# Recognizing a helical surface on a LuxR-type domain

The site on this HTH luxR-type domain-containing protein from Cytophagales mixes exposed leucines and phenylalanines with lysines and glutamines. A nanobody must shield the nonpolar side chains from water without stranding the polar ones or crowding the helices. All structures and outcomes here come from computation, and none has been measured.

Target: MHTLNNLSPQEKKILQLISLGFKSKQIAEKLFISTHTVKNHKSNICIKLNFKTTAELNFYAFSNAALLQDLGGADTYLSG

Starting nanobody: QVQLQESGGGLVQAGGSLRLSCAASGNTSNIQAMGWYRQAPGKEREFVAGIVRSGNTFYADSVKGRFTISRDNAKNTVYLQMNSLKPEDTAVYYCAVGAIPRGTSSLPRWYWGQGTQVTVSS

Structure prediction before any mutation:
């Protein structure tokens, strides 16, 4: 499983919204930012997680929906 | 806010078929995604298949060509048609739905069913 600690808080929010199937324009509306900014964030997420396509990013987000549920900026380590 | 009722699990011989159903009730108007995960003994829960509101579908590589996810929006129900079942498909299958609850922040919320056992004998 890829580590999500390298993602910015905004990138984590975008990944959460991708897991629900939202497209860039819908994500932009929900986050009150431009569609261009969302696409730049998606590109950065792909680079950080070593994905070559948005299709890979979308599949990853949906596949890991439970992990992504509470990503609101938390660096969560489970000791024990 | 969302309640899930799974059905359709059971025991089947290898090569057989099963159809899982998961009905969502409660505040279902905000459901954006529905899907299936599974967990075999001693393994982590893994994604099986998903469908989003737009109709796009996603499948784990291990089930492509054998499993089909579909939904009935009028009934808020997601189905998993499982064909050509193999012993490695044996697991508890969990329905999941993702939504953005109204009246809260824009944080997504995933709701999970209790699970239904699928056992594939050789």
């Amino acid at each position: 499983m890829h580590t999500l600690n390298n993602l910015s808080p905004q990138e984590k929010k975008i990944l959460q919204l991708i897991s629900l199937g939202f497209k860039s324009k819908q994500i932009a509306e929900k986050l009150f930012i431009s569609t261009h900014t969302v696409k730049n964030h998606k590109s950065n997420i792909c680079i950080k997680l070593n994905f070559k396509t948005t299709a890979e990013l979308n599949f990853y987000a949906f596949s890991n929906a439970a992990l992504l549920q509470d990503l609101g900026g938390a660096d969560t380590y489970l000791s024990g | 806010q969302v309640q899930l009722q799974e059905s359709g699990g059971g025991l089947v011989q290898a090569g057989g078929s099963l159809r899982l159903s998961c009905a969502a009730s409660g505040n279902t108007s905000n459901i954006q995604a529905m899907g299936w995960y599974r967990q075999a003994p001693g393994k982590e829960r893994e994604f099986v298949a998903g469908i989003v509101r737009s109709g796009n579908t996603f499948y784990a590589d291990s089930v492509k060509g054998r499993f089909t996810i579909s939904r009935d929006n009028a009934k808020n129900t997601v189905y998993l048609q499982m064909n050509s079942l193999k012993p490695e498909d044996t697991a508890v299958y969990y329905c999941a739905v993702g939504a953005i609850p109204r009246g809260t922040s824009s944080l997504p919320r995933w709701y999970w069913g209790q699970g239904t056992q699928v056992t594939v004998s050789s």

Numbering runs sequentially along each chain rather than by an antibody scheme. Each variant is built on the baseline, the best design so far, and replacements are always in the binder.

## The aromatic and leucine patches

The first variant, with F to Y at position 58, Y to P at 59 and I to L at 100, ranks level with the starting design. In CDR2, the ring at 58 trades target F62 for target F59, while position 59 stays marginal. In CDR3, the leucine keeps target L20, F22 and K30 and adds L17. Similar nonpolar contacts plausibly give a similar result.

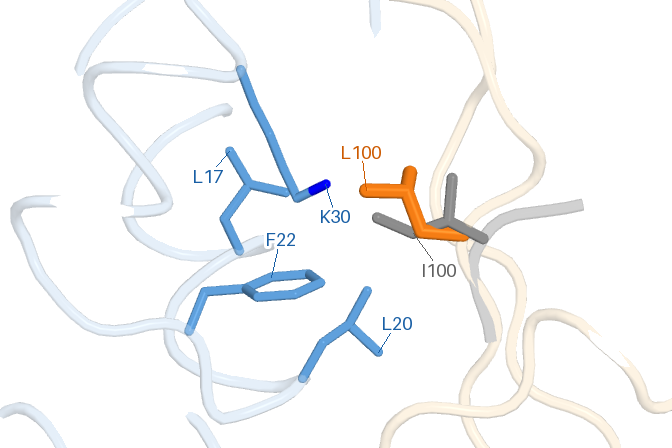
I to L at position 100 near target L17, L20, F22 and K30, with the old side chain gray, the new orange and the target blue. The close-ups each come from a single predicted structure, whose polar contacts are dashed; the discussion ignores those that don't recur across predictions.

Combining A to L at position 33, F to S at 58 and R to Q at 109 ranks far lower, with no reliable binding arrangement predicted. The CDR1 alanine fits against target L20 and F62, where leucine may be too bulky. Serine removes a ring that meets F62, and the arginine only grazes target Q69.

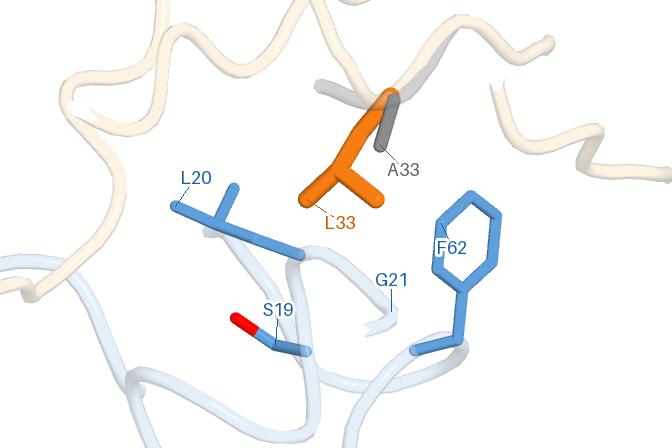
A to L at position 33, overlaid on the baseline pose near target L20 and F62.

F to Y at position 58, I to L at 100 and W to R at 110 are together expected to hurt badly, and the model cannot place the binder confidently. The first two were tolerated earlier, so suspicion falls on the arginine. It puts a charge where tryptophan covers target L20, F62 and A65.

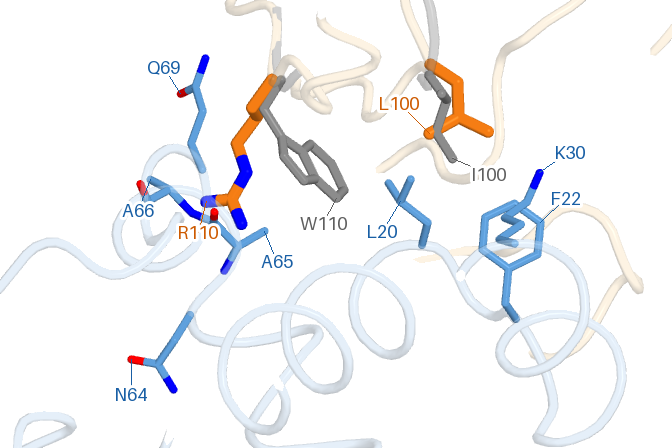
W to R at position 110 and I to L at 100, overlaid on the baseline pose near target L20, F22 and A65.

Y to R at position 59 leaves the ranking essentially unchanged. Either side chain merely brushes target F59, so the starting design remains the baseline.

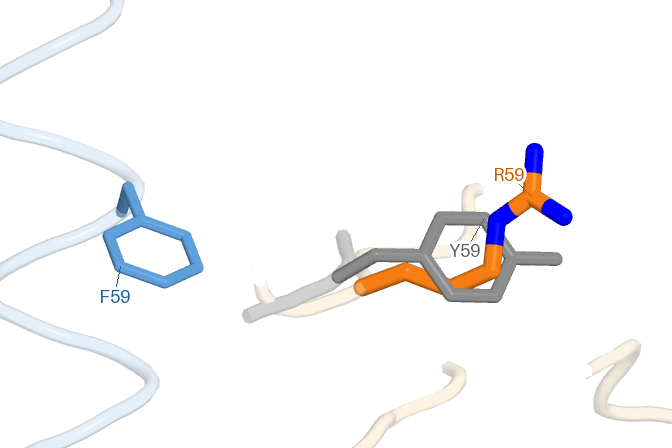
Y to R at position 59 beside target F59.

Pairing F to Y at position 58 with P to V at 108 ranks higher and becomes the baseline. Position 58 still meets target F62, and 108 still meets target Q16 and L20. The gains lie nearby: binder L107 reaches target K13 and L17, and binder W110 reaches target A66. Removing proline may let CDR3 settle closer, though neither replacement is tested alone.

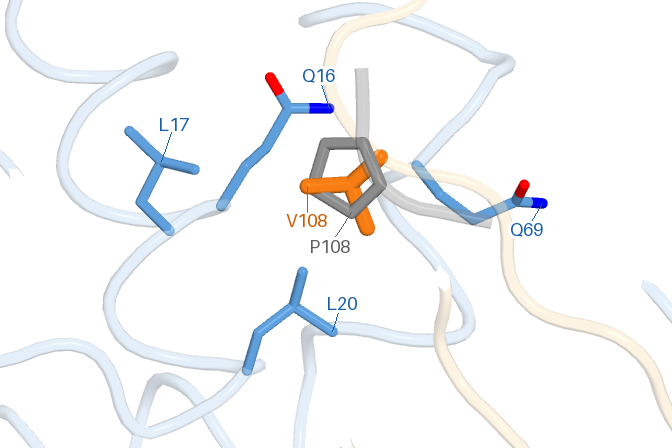
P to V at position 108 among target Q16, L17, L20 and Q69.

## The cover over target F62

G to L at position 50 is expected to help and is carried forward. Glycine makes no steady contact, whereas leucine rests against target F62, apparently filling a gap beside the ring. Binder Y37 also closes on F62, binder V108 reaches target Q69, and binder W110 gains a hydrogen bond to target S19 while leaving A66.

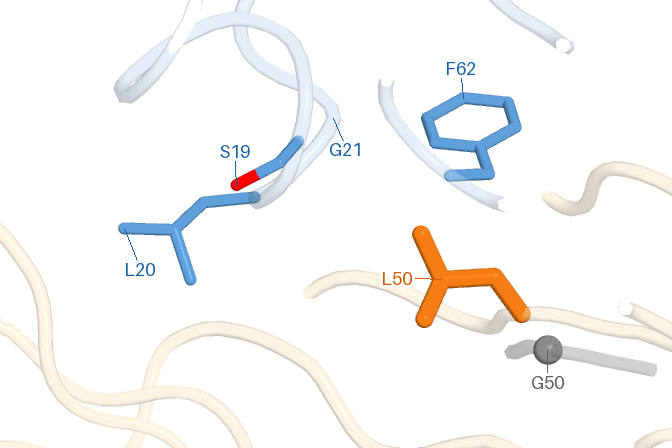
G to L at position 50 near target S19, L20, G21 and F62.

The next variant, with T to I at position 28, L to G at 50 and Y to F at 58, ranks lower. Position 28 stays out of contact, glycine scarcely reaches target F62, and phenylalanine spans target F59 and F62. The binder shifts, moving its Y37 from F62 to target A66 and L67 and loosening CDR3 at target Q16 and Q69. This fits a space-filling role for L50.

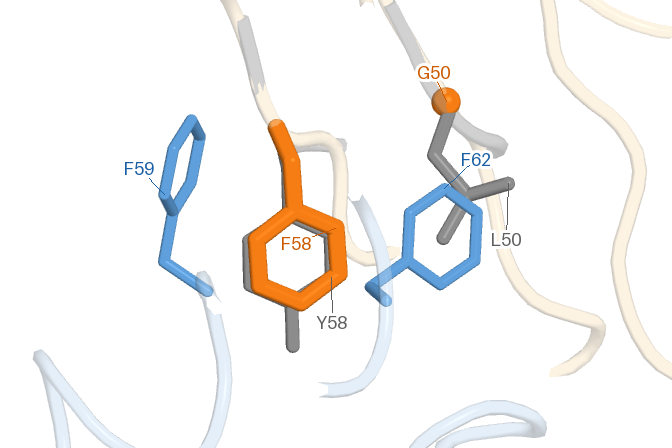
Y to F at position 58 and L to G at 50 near target F59 and F62, with the baseline overlaid on the new pose.

With L to K at position 50, A to L at 99 and L to G at 107, the design ranks far lower and has no dependable pose. Lysine brings charge to the F62 patch, and glycine removes the side chain lying across target K13, Q16 and L17. Either could be costly, while the original A99 hardly meets target L20.

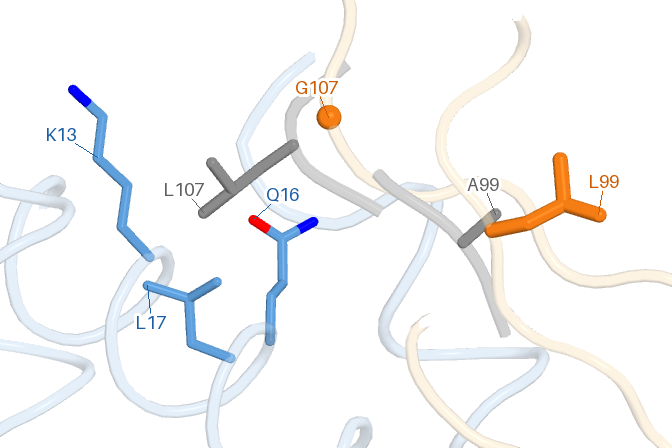
L to G at position 107 and A to L at 99, overlaid on the baseline pose near target K13, Q16 and L17.

## CDR3 and the target helices

S to Y at position 105 makes no appreciable difference to the ranking and is not kept. Neither residue holds a steady contact with the target.

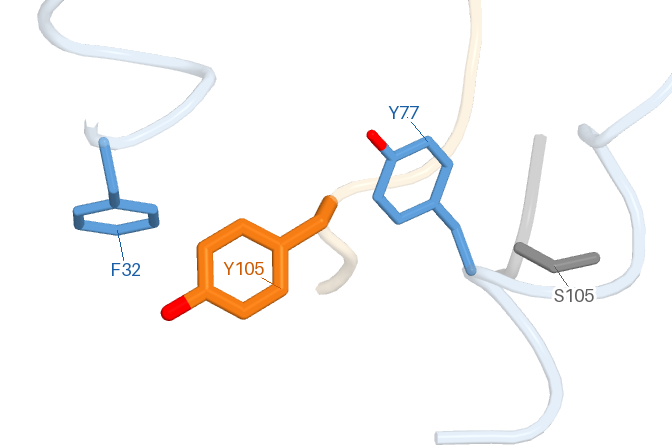
S to Y at position 105 near target F32 and Y77, with the baseline overlaid on the new pose.

L to V at position 107 with R to S at 109 is expected to hurt greatly. The shorter valine loses leucine's contacts with target K13, Q16 and L17, suggesting that reach matters. Serine, like arginine, only skims target Q69, but binder V108 loses its contact there.

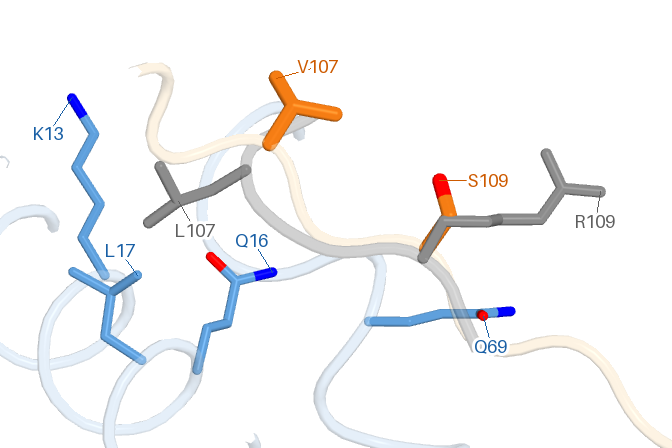
L to V at position 107 and R to S at 109 near target K13, Q16, L17 and Q69.

A to V at position 99 with R to I at 109 ranks lower. Both positions remain peripheral, near target L20 and Q69 respectively, yet binder V108 again parts from Q69. The arginine may support the loop's shape.

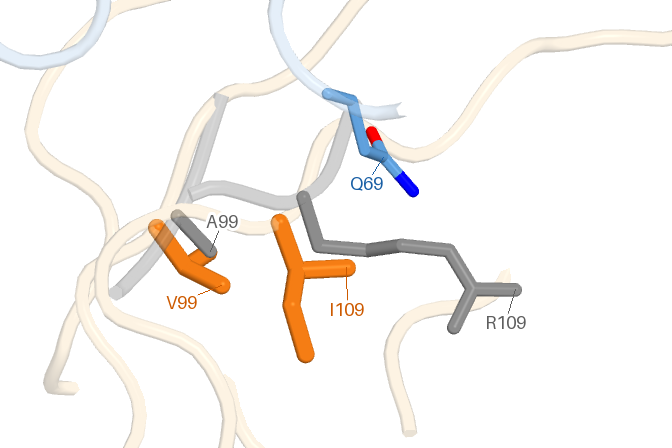
A to V at position 99 and R to I at 109, with target Q69.

The combination of Q to E at position 32, A to L at 99 and T to S at 104 ranks higher and is the new baseline. Position 32 still leans on target F22, 99 still grazes target L20, and 104 stays clear. Binder Y37 loses its close fit against target F62. These contacts do not explain the gain.

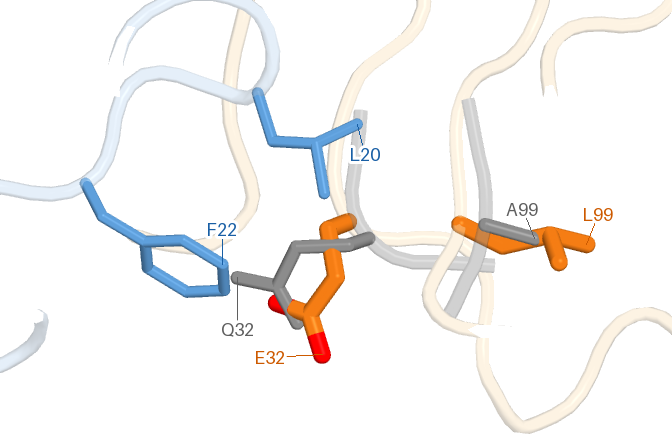
Q to E at position 32 and A to L at 99 near target L20 and F22.

Introducing G to L at position 98, L to I at 107 and R to T at 109 ranks far lower, leaving the docking uncertain. The variant adds bulk near target L20, reshapes the side chain that spans target K13, Q16 and L17, and removes an arginine now resting on target Q69. Their effects cannot be separated.

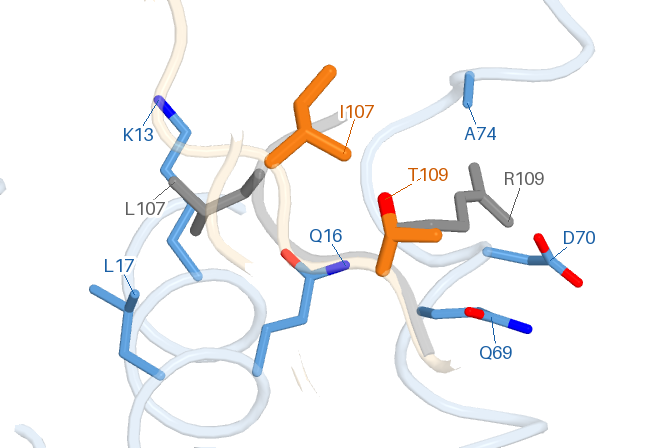
L to I at position 107 and R to T at 109, overlaid on the baseline pose near target K13, Q16, L17 and Q69.

Y to L at position 58, G to T at 98 and S to A at 105 are jointly expected to hurt severely, and no trustworthy complex emerges. The baseline tyrosine contacts target F62 and hydrogen-bonds to target K23, a dual role leucine cannot fill. Threonine may crowd position 98, while the serine only brushes target Y77.

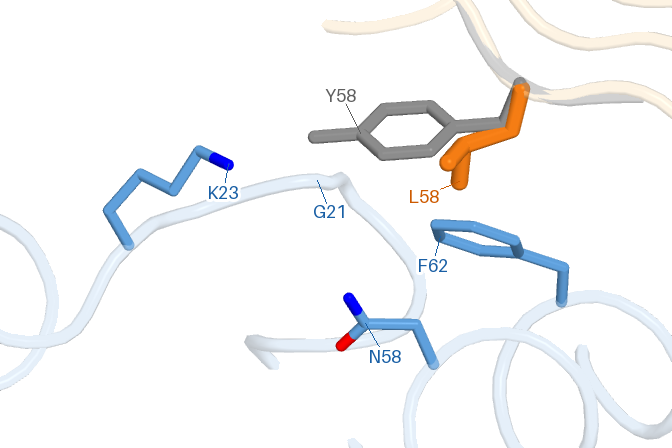
Y to L at position 58, overlaid on the baseline pose near target K23 and F62.

R to E at position 109 with W to F at 110 ranks far lower. Phenylalanine keeps target L20, A65 and the backbone hydrogen bond to Q69 and adds S19, but neither new side chain fits closely against Q69. Glutamate may also be repelled by nearby target D70.

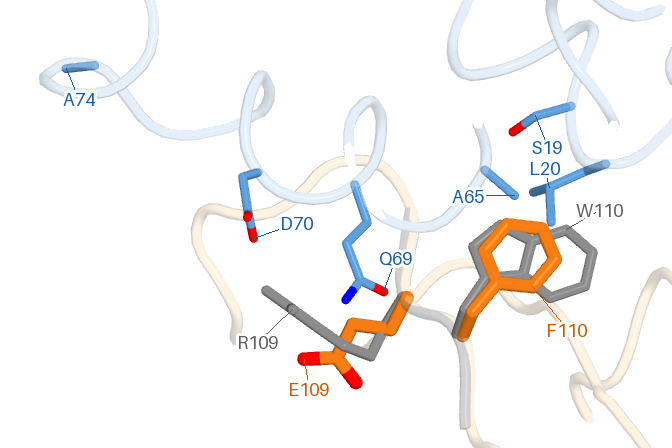
W to F at position 110 and R to E at 109 near target L20, A65, Q69 and D70.

On its own, G to Y at position 98 ranks far lower and yields no credible pose. Glycine makes only slight contact with target L20, so its value probably lies in its small size or backbone freedom. That would also fit the leucine and threonine variants.

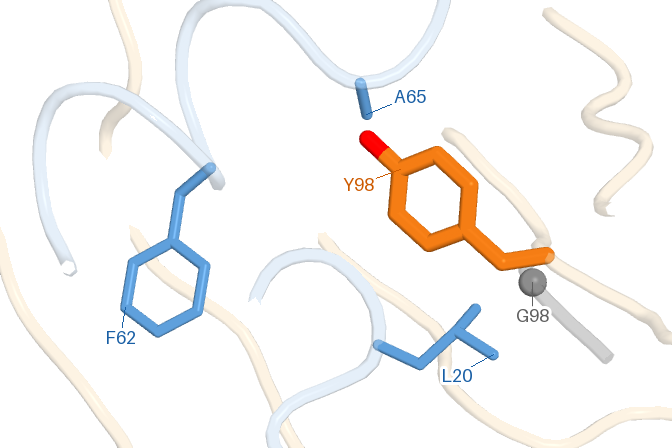
G to Y at position 98 near target L20, F62 and A65.

## The rim at target K23

N to D at position 56 ranks about even with the baseline and is not retained. A glancing contact with target K23 becomes a salt bridge, but the cost of shedding water may offset the attraction.

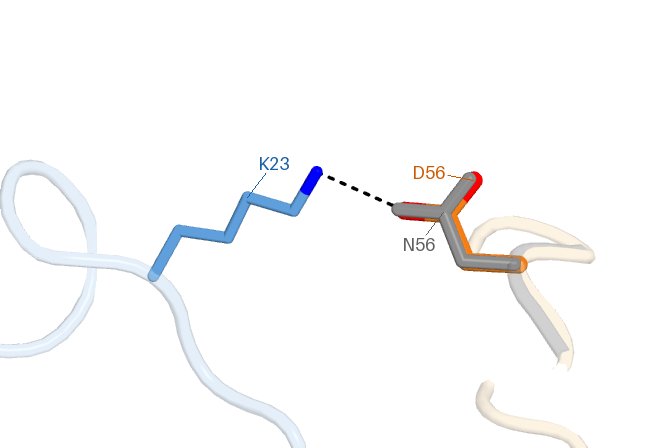
N to D at position 56 beside target K23.

N to I at position 56, Y to F at 58 and V to P at 108 together rank far lower. Position 56 remains marginal, and phenylalanine keeps target F62 but lacks the hydroxyl that bonds to K23. Proline holds target Q16 and L20 but loses Q69, and binder L107 slips off target L17, consistent with a less accommodating loop.

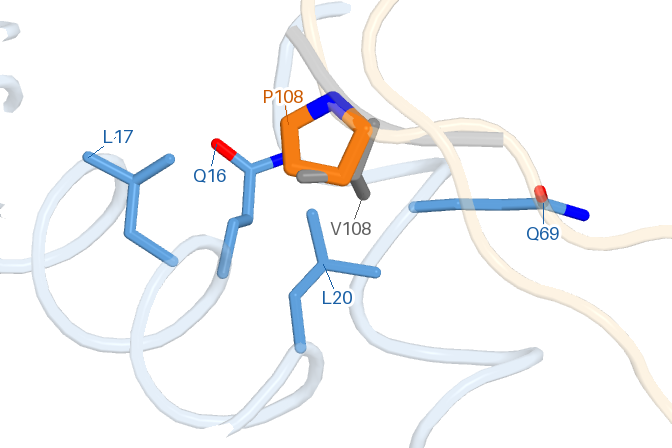
V to P at position 108 among target Q16, L17, L20 and Q69.

## The whole interface

The best design overall carries E32, L50, Y58, L99, S104 and V108. It ranks far higher than the start, and its interface is predicted with confidence.

Final nanobody: QVQLQESGGGLVQAGGSLRLSCAASGNTSNIEAMGWYRQAPGKEREFVALIVRSGNTYYADSVKGRFTISRDNAKNTVYLQMNSLKPEDTAVYYCAVGLIPRGSSSLVRWYWGQGTQVTVSS

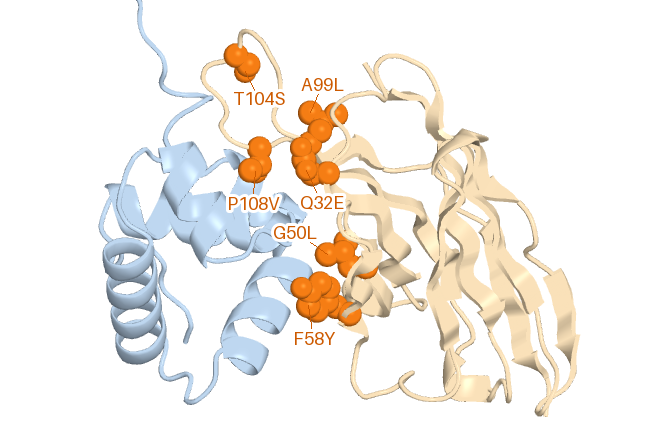
The final complex, with the target pale blue, the binder pale orange and changed side chains as orange spheres.

The predictions favor nonpolar cover of target F62 by binder F47, L50 and Y58, with the tyrosine also bonding to target K23 and binder Y37 to the F62 backbone. They favor small A33, branched V108 and broad W110 around target L20, aliphatic I100 against target F22, and leucine at 107 reaching across target K13, Q16 and L17. Arginine at 109 appears worth keeping beside target Q69, although it is never replaced alone.

The clearest evidence, from single replacements, supports leucine at binder position 50 and glycine at 98, and shows little to gain from those tried at 56, 59 and 105. Combined replacements also warn against charge at 50 or 110, shortening 107 and losing the ring at 58.